The target was Phage-Barnase-EndoU-ColicinE5/D-RelE like nuclease 3 domain-containing protein from Cyanophyceae, possibly a single domain of it.

Target sequence: MTRSFFCSYLEVEVELTDEREQHIIVRHPGTLPDYEEQLAQTLADPDLIRSSDHDEKALLFSKWFSTIRTGRFLIVVVVSQSNLSRHWIVTIYTARKITGGIMVWKKI

Starting minibinder sequence: YSKLYKIFRRYLKKLQLVIKKYANNPEKLEKFLNRLAKLFSKYAKKASKKGKEDKEQTEDEFEAALDHLFHEALQ

The two are predicted to dock like this:
């Protein structure tokens, strides 16, 4: 069952499909379902957003959580297909610091 | 085996599906393969950097780009 999360920056709902959720569970064990609330917060109230160096249609939504493995960013990769008006989560992962990408928005 | 080969093997079945899907559209297949090759080349350059934490994030960013590329092609 596909789920949706509100994304404040894009002002739309972003999809998490069952297939993508299973990929994330397999590839990044321990992130879902455990960090689902943090996923929602990252899309609704991110700390910063980068455009991907590898994929011009991808935005990297990032938020710091002190409760994730003693402090890490949660990074939610969202892709937009304007010809379909579709936004969906490709993957999520955690990182201790932000590297790469081009900053497109930062919370003050 | 290198980390690059290990990542590539995870996408082999999806690659077979893309090749089959674009069998009658060589222009789309060539475009897809060129984008795939560019992603692997960029990853190889970044992965030569030191640092375990930097390598993990580099791999995650690369995997996200691969996931999108294959998902777009197979939709």
């Amino acid at each position: 069952m596909t789920r949706s999360f509100f994304c404040s920056y894009l002002e739309v709902e972003v999809e998490l499909t069952d297939e993508r959720e299973q990929h994330i569970i397999v590839r990044h064990p321990g992130t879902l379902p455990d960090y689902e609330e943090q996923l929602a917060q990252t899309l609704a109230d991110p700390d910063l957003i980068r455009s991907s160096d590898h994929d011009e249609k991808a935005l990297l939504f990032s938020k710091w959580f002190s409760t994730i493995r003693t402090g890490r960013f949660l990074i939610v990769v969202v892709v937009s297909q304007s010809n379909l008006s579709r936004h969906w989560i490709v993957t999520i992962y955690t990182a201790r610091k932000i590297t790469g990408g081009i900053m497109v928005w930062k919370k003050i | 085996y290198s980390k690059l080969y290990k990542i590539f093997r995870r996408y082999l079945k999806k690659l077979q599906l893309v090749i089959k899907k674009y069998a009658n559209n060589p222009e789309k297949l060539e475009k897809f393969l060129n984008r795939l090759a560019k992603l692997f080349s960029k990853y190889a350059k970044k992965a030569s950097k030191k640092g375990k934490e930097d390598k993990e994030q580099t791999e995650d960013e690369f995997e996200a780009a691969l996931d999108h590329l294959f998902h777009e092609a197979l939709q």

All structures and binding effects described here were inferred by computation, and none was measured.

The first variant paired R10M and K14I in binder helix 1. For binding to the target, they were predicted to be harmful. R10 had rested against the target's R27, and K14 had sat near its R20. Removing like charges should ease repulsion, yet the variant could not be placed on the target with confidence. The contacts did not explain the loss, and the starting design remained the incumbent.

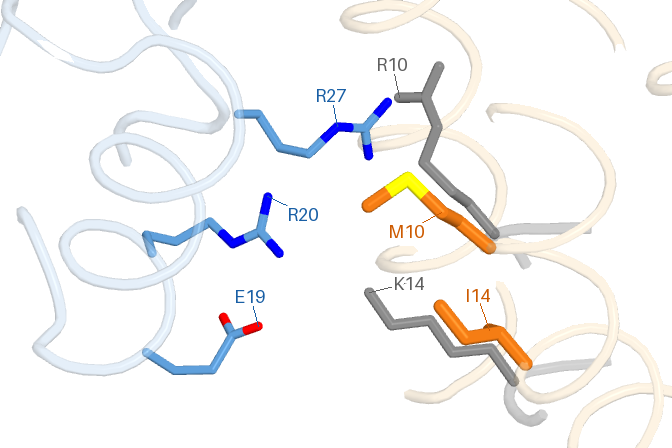
R10M and K14I near target E19, R20 and R27, with old side chains in gray, new ones in orange and target residues in blue. Dashes in these pictures mark polar contacts in a single prediction; the description keeps to bonds found in a majority of the models.

The computed binding verdict on E53I and E63F, in helix 3: worsened. Binder E53 had leaned on target R96, while E63 had formed a salt bridge with target R27. No reliable complex emerged, and the pair was dropped. Hydrophobic side chains may have suited these arginines less well than acids did, though neither mutation was tested alone.

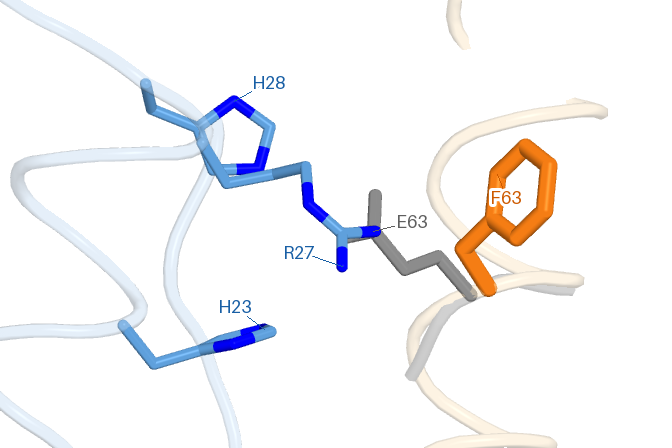
E63F with target H23, R27 and H28.

Adding E61N to helix 3 was expected to make binding weaker. The glutamate had made a salt bridge with target R50, and with asparagine the binder's placement became uncertain. Asparagine is neutral and one carbon shorter, so the mutation changed both charge and reach. It may have been too short to find a polar partner, and E61 stayed.

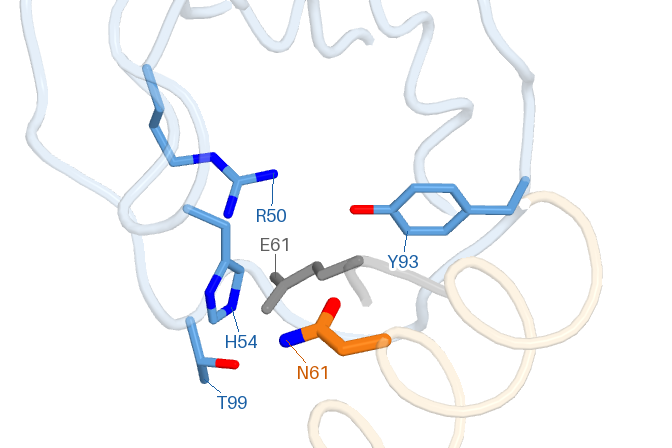
E61N among target R50, H54, Y93 and T99.

My read on A65L, in helix 3: probably a loss in predicted affinity. The alanine had nestled against H54 in a target loop, and the leucine variant gave no dependable binding geometry. A likely reading was that this spot had room for a methyl group and little more, so the incumbent kept its alanine.

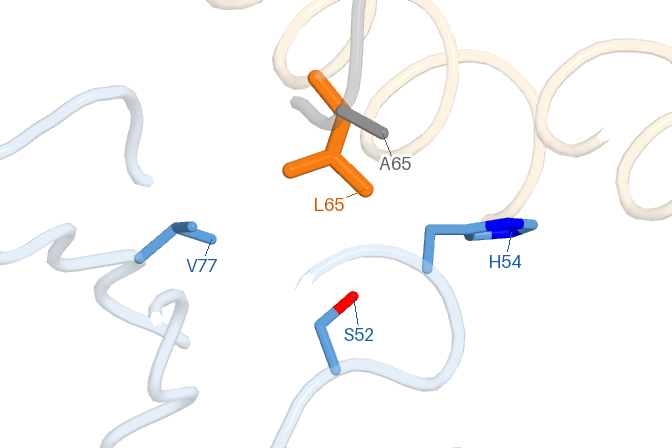
A65L beside target S52, H54 and V77.

Following E63D and H68Q in helix 3, the complex showed essentially unchanged predicted binding. D63 kept the salt bridge to target R27 and also touched target H28. H68 had hydrogen-bonded to target D55 and lain against that residue, K57, V79 and W88; Q68 instead bonded to target S52 and met its H54 and V77.

The binder also shifted. Its Y11, R35 and Q57 gained hydrogen bonds to target R27, the H54 backbone and the R96 backbone, respectively, while its D54, Q57 and E61 lost their links to target K97, T99 and R50. Gains and losses apparently offset each other, and the incumbent stayed.

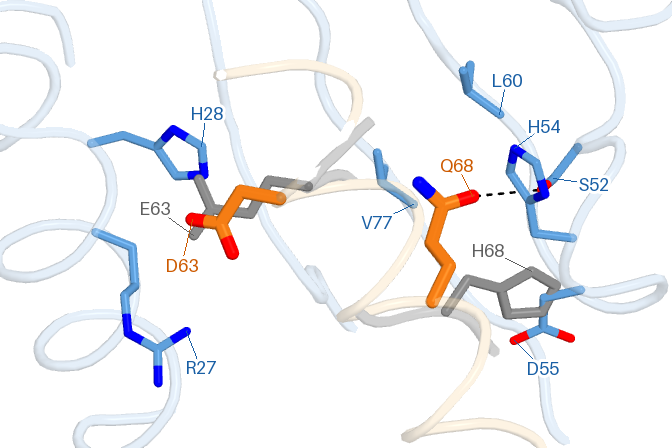
H68Q and E63D, with the old binder laid onto the new pose, near target R27, H28, S52, H54, D55 and V77.

For A64V in helix 3, the predicted call was worse binding. Binder A64 had sat against V77 on a target strand. Valine adds hydrophobic surface, but it branches right beside the backbone and may have held the helix away from the strand. No trustworthy complex was available to confirm this, and the mutation was discarded.

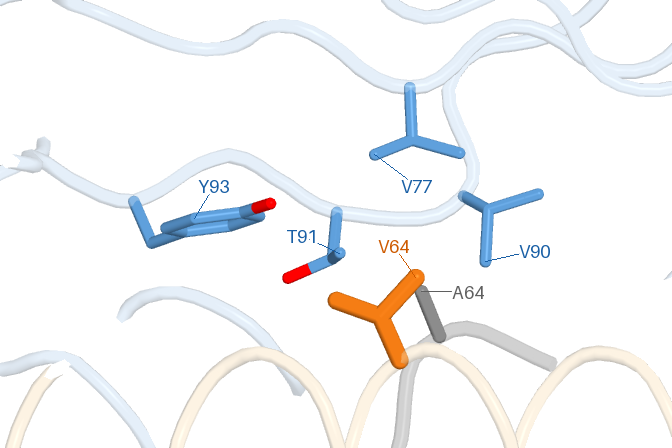
A64V with target V77, V90, T91 and Y93.

For binding to the target, D60I with A65V in helix 3 was computed to be harmful. D60 had touched target Y93, and A65 target H54. The variant had no clear placement and was set aside. Crowding at position 65 would fit the earlier leucine result, although the isoleucine could also have contributed.

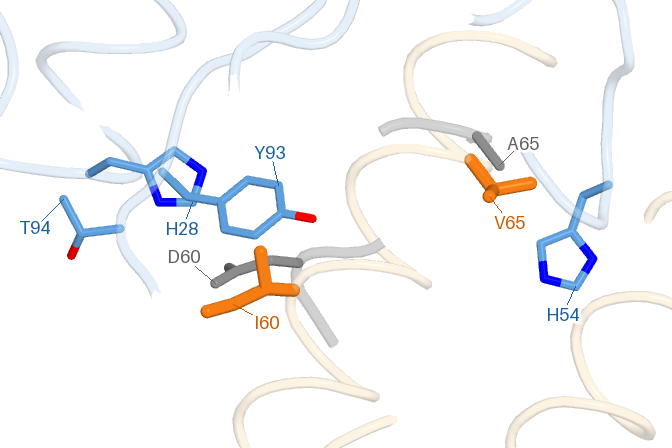
D60I and A65V with target H28, H54, Y93 and T94.

The modelled binding verdict on D54W, in helix 3: worsened. The aspartate had formed a salt bridge with K97 in a target loop. Tryptophan offers a large ring and no negative charge, so lost pairing or added bulk could explain why the binding geometry became uncertain. The binder kept D54.

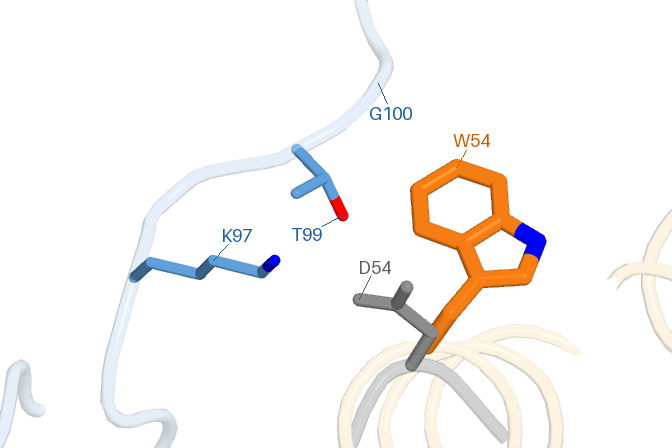
D54W, with the variant laid onto the earlier design's pose, near target K97, T99 and G100.

Adding T58E to helix 3 was predicted to make binding tighter. The threonine had made no lasting contact with the target, whereas the glutamate lay against target H54 and hydrogen-bonded to it. The longer side chain seemingly turned an idle position into a useful one, even though binder E61 now sat near the like charge of target D53. This variant became the incumbent.

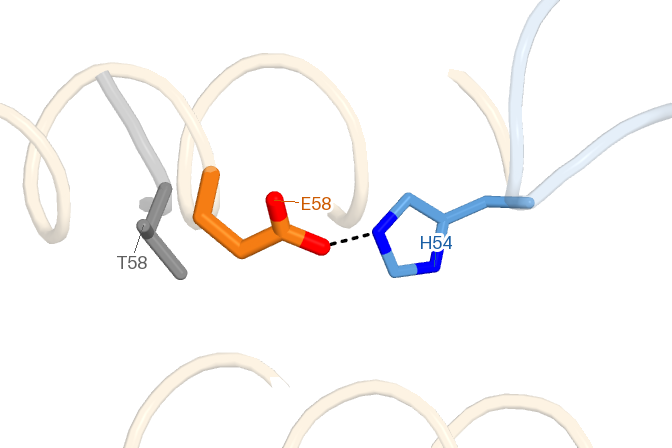
T58E beside target H54.

My read on K42T in helix 2 with F62N in helix 3: probably a large loss in predicted affinity. K42 had rested on target D53 and hydrogen-bonded to its backbone, while F62 had only grazed target H54. The variant yielded no credible complex and was rejected. Threonine probably could not span the lysine's distance, and losing the phenylalanine might also have disturbed the binder's own packing.

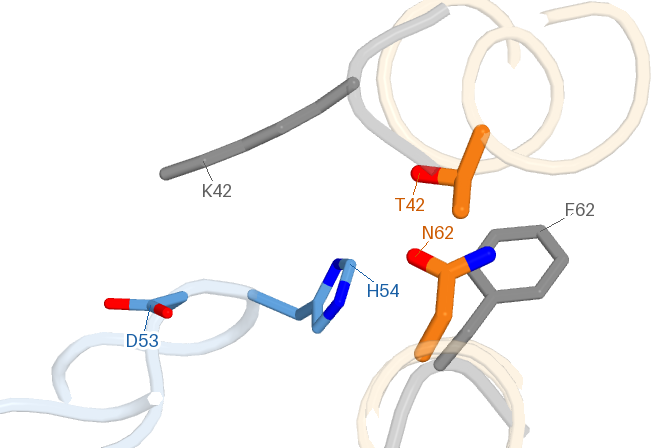
K42T and F62N, with the variant laid onto the earlier design's pose, near target D53 and H54.

Following E59N and D60L in helix 3, modelled binding was about the same. E59 had merely brushed target R27, and N59 held no steady contact. The binder's new leucine met target Y93, as the aspartate had, suggesting that this contact did not require an acid. Binder Q57 and F62 gained contacts with target A95 and H54, respectively, while binder E58 approached the like charge of target D53. Neither mutation was carried forward.

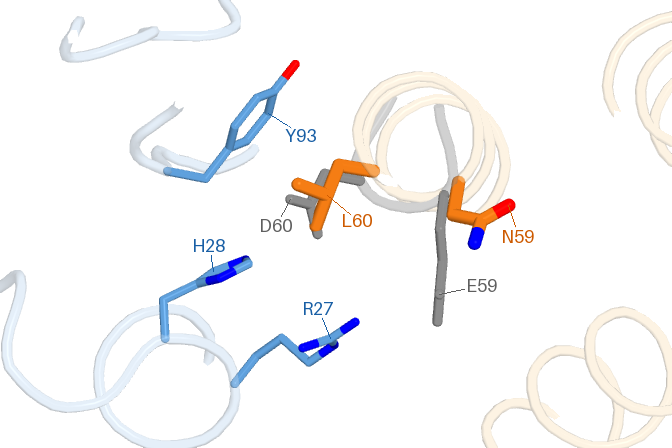
D60L and E59N with target R27, H28 and Y93.

For L39K in helix 2 with D60K in helix 3, the predicted call was far better binding. Where L39 had simply touched target H54, K39 hydrogen-bonded to its backbone. K60 kept the contact with target Y93 and extended to target H28. Lysine plausibly suited both sites, since its tip can donate hydrogen bonds and its long stem can lie along rings.

Elsewhere, binder Y43 settled against target H54, and binder E61 traded its salt bridge with target R50 for a hydrogen bond to target S52. Binder E58 also neared the like charge of target D53. The credit could not be divided between the lysines, and both entered the new incumbent.

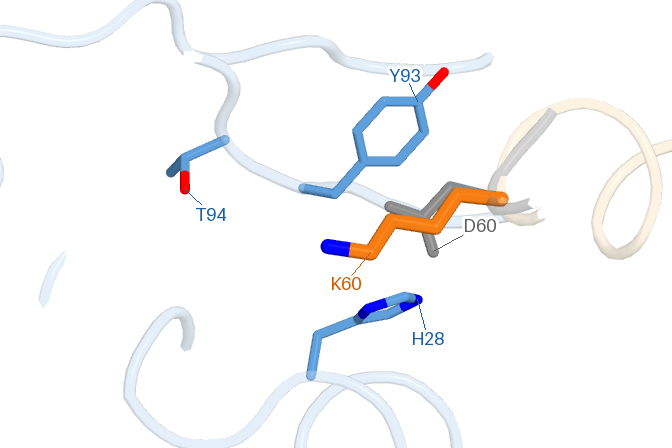
D60K with target H28, Y93 and T94.

For binding to the target, H68M in helix 3 was predicted to be very harmful. The histidine had hydrogen-bonded to target D55 while fitting among the target's K57, V79 and W88. Methionine can supply nonpolar contact but cannot donate that bond, which may be why no convincing placement was found. H68 was retained.

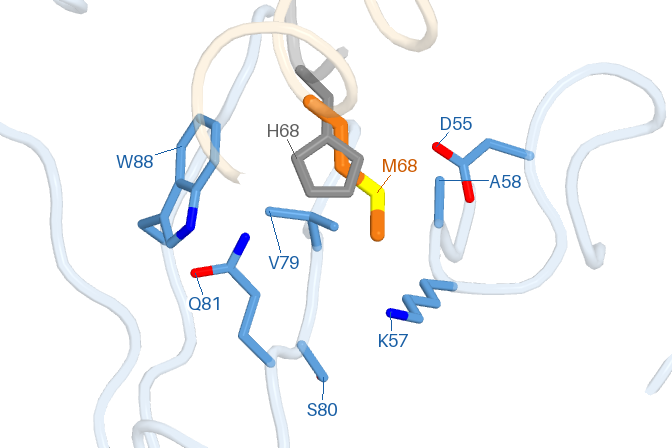
H68M among target D55, K57, V79, Q81 and W88.

The computed binding verdict on Q57K and H68F, in helix 3: greatly worsened. Binder Q57 had hydrogen-bonded to target T99 and the backbone of target K97, and H68 to target D55. The variant lacked a reliable binding geometry and was dropped. Phenylalanine preserved a ring but removed its polar atoms, consistent with position 68 needing a hydrogen-bonding group, though the loss of Q57 may have mattered too.

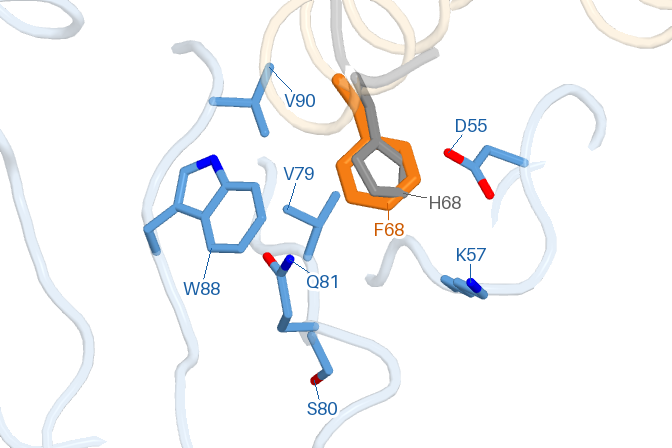
H68F among target D55, K57, V79, W88 and V90.

Adding E63D and E72S to helix 3 was expected to make binding weaker. D63 preserved the salt bridge to target R27, while S72 gave up a marginal contact with target K57. Binder K60 lost touch with target H28, and binder K14 exchanged one like-charged neighbour, target R20, for another, R27. New contacts from binder Y11 to target R27 and from binder Q57 to target T99 apparently did not compensate. No single cause stood out, and the incumbent held.

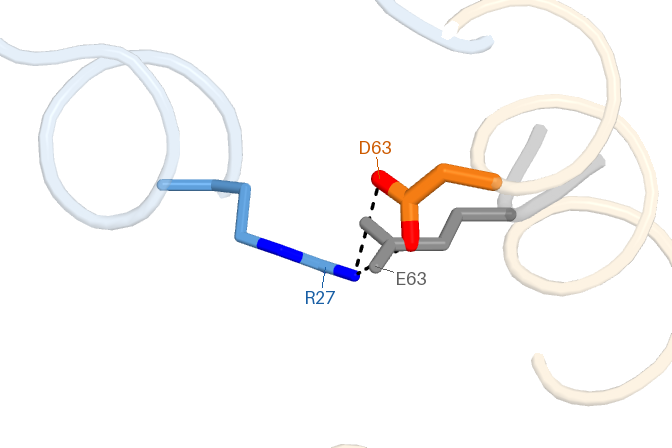
E63D beside target R27.

My read on K39L in helix 2 with E53K in helix 3: probably a large loss in computed affinity. Restoring leucine replaced the hydrogen bond to the backbone of target H54 with simple contact, and K53 put a positive charge beside target R96, where the glutamate had rested. Binder E61 returned to target R50, giving up its bonds to target S52 and the D53 backbone. Either the missing bonds or the new repulsion could have been responsible, and neither mutation was kept.

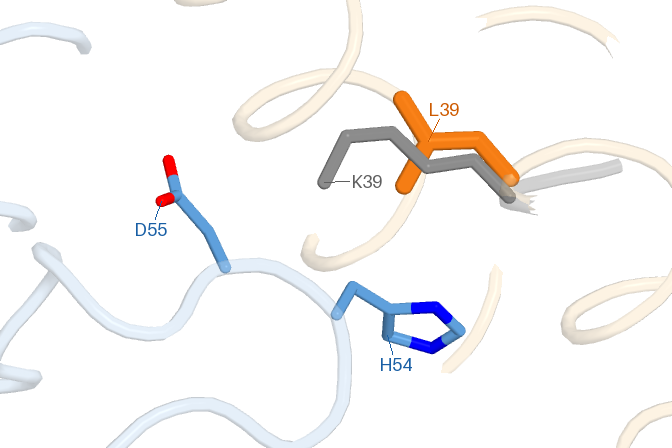
K39L with target H54 and D55.

Following K46R in helix 2 and E61Q in helix 3, the complex showed improved predicted binding. R46 maintained the lysine's contact and salt bridge with target D53. E61 had bonded to target S52 and the D53 backbone, close to that aspartate's negative charge. Q61 stayed against target L60 but bonded instead to target Y93 and the T99 backbone. Binder D54 gained a hydrogen bond to target T99, and binder Q57 drew against target A95 and T99, although binder A64 left target V77.

Unlike the earlier asparagine, glutamine removed the charge while preserving length, which may have relieved repulsion without sacrificing reach. Its effect was not separated from that of K46R, and both joined the incumbent.

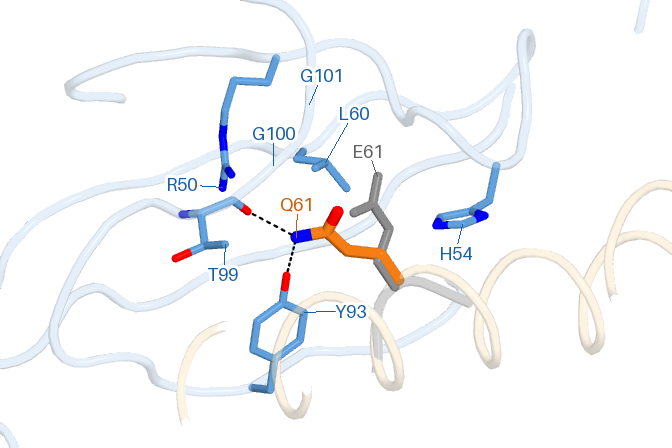
E61Q among target R50, H54, L60, Y93 and T99.

For E63I with A65V in helix 3, the predicted call was far worse binding. The pair removed the acid that bridged to target R27 and enlarged the alanine beside target H54. No well-defined complex resulted, and the variant was rejected. This echoed earlier losses involving a hydrophobic residue at 63 or a larger one at 65, without showing which mattered more.

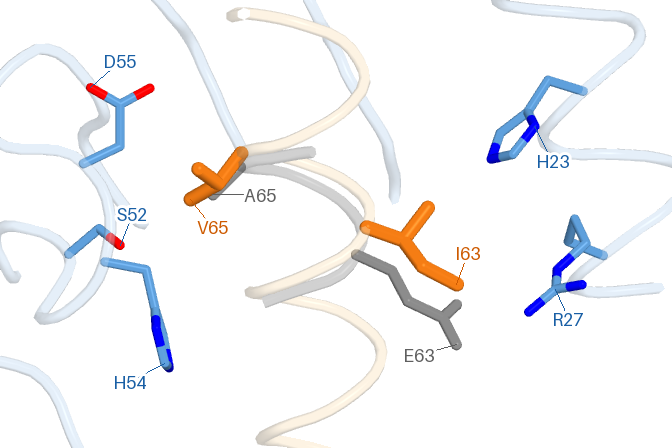
A65V and E63I with target H23, R27, S52, H54 and D55.

The best design overall carried L39K, K46R, T58E, D60K and E61Q. It was predicted to bind far better than the start, and its interface was modelled with confidence.

Final sequence: YSKLYKIFRRYLKKLQLVIKKYANNPEKLEKFLNRLAKKFSKYAKRASKKGKEDKEQEEKQFEAALDHLFHEALQ

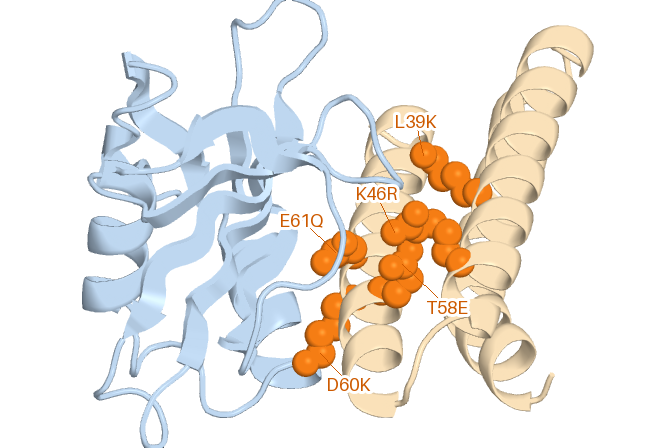
The whole final complex, with the target in pale blue, the binder in pale orange and side chains that differ from the start as orange spheres.

The predictions favored a binder whose helix 3 carried most of the interface, with helix 2 helping to hold the target's D53 and H54. Around that loop, they favored long basic side chains at binder positions 39, 42 and 46 and a hydrogen-bonding glutamate at 58, with the rings of Y43 and F62 against the histidine. Along the target's stretch from Y93 to T99, the preferred binder offered an acid at 54, glutamines at 57 and 61, and a lysine at 60. It also kept acids at 63 and 67 for target R27 and R20, a polar histidine at 68 for target D55, and H71 against target W88. Positions 43, 67 and 71 were never varied, and several other preferences rested on paired mutations.

The predictions argued against enlarging the binder's alanines at 64 and 65, shortening 61 to asparagine, or putting hydrophobic side chains at 54, 63 or 68. They also disfavored making 10 and 14 hydrophobic together, even though both sat near like charges on the target.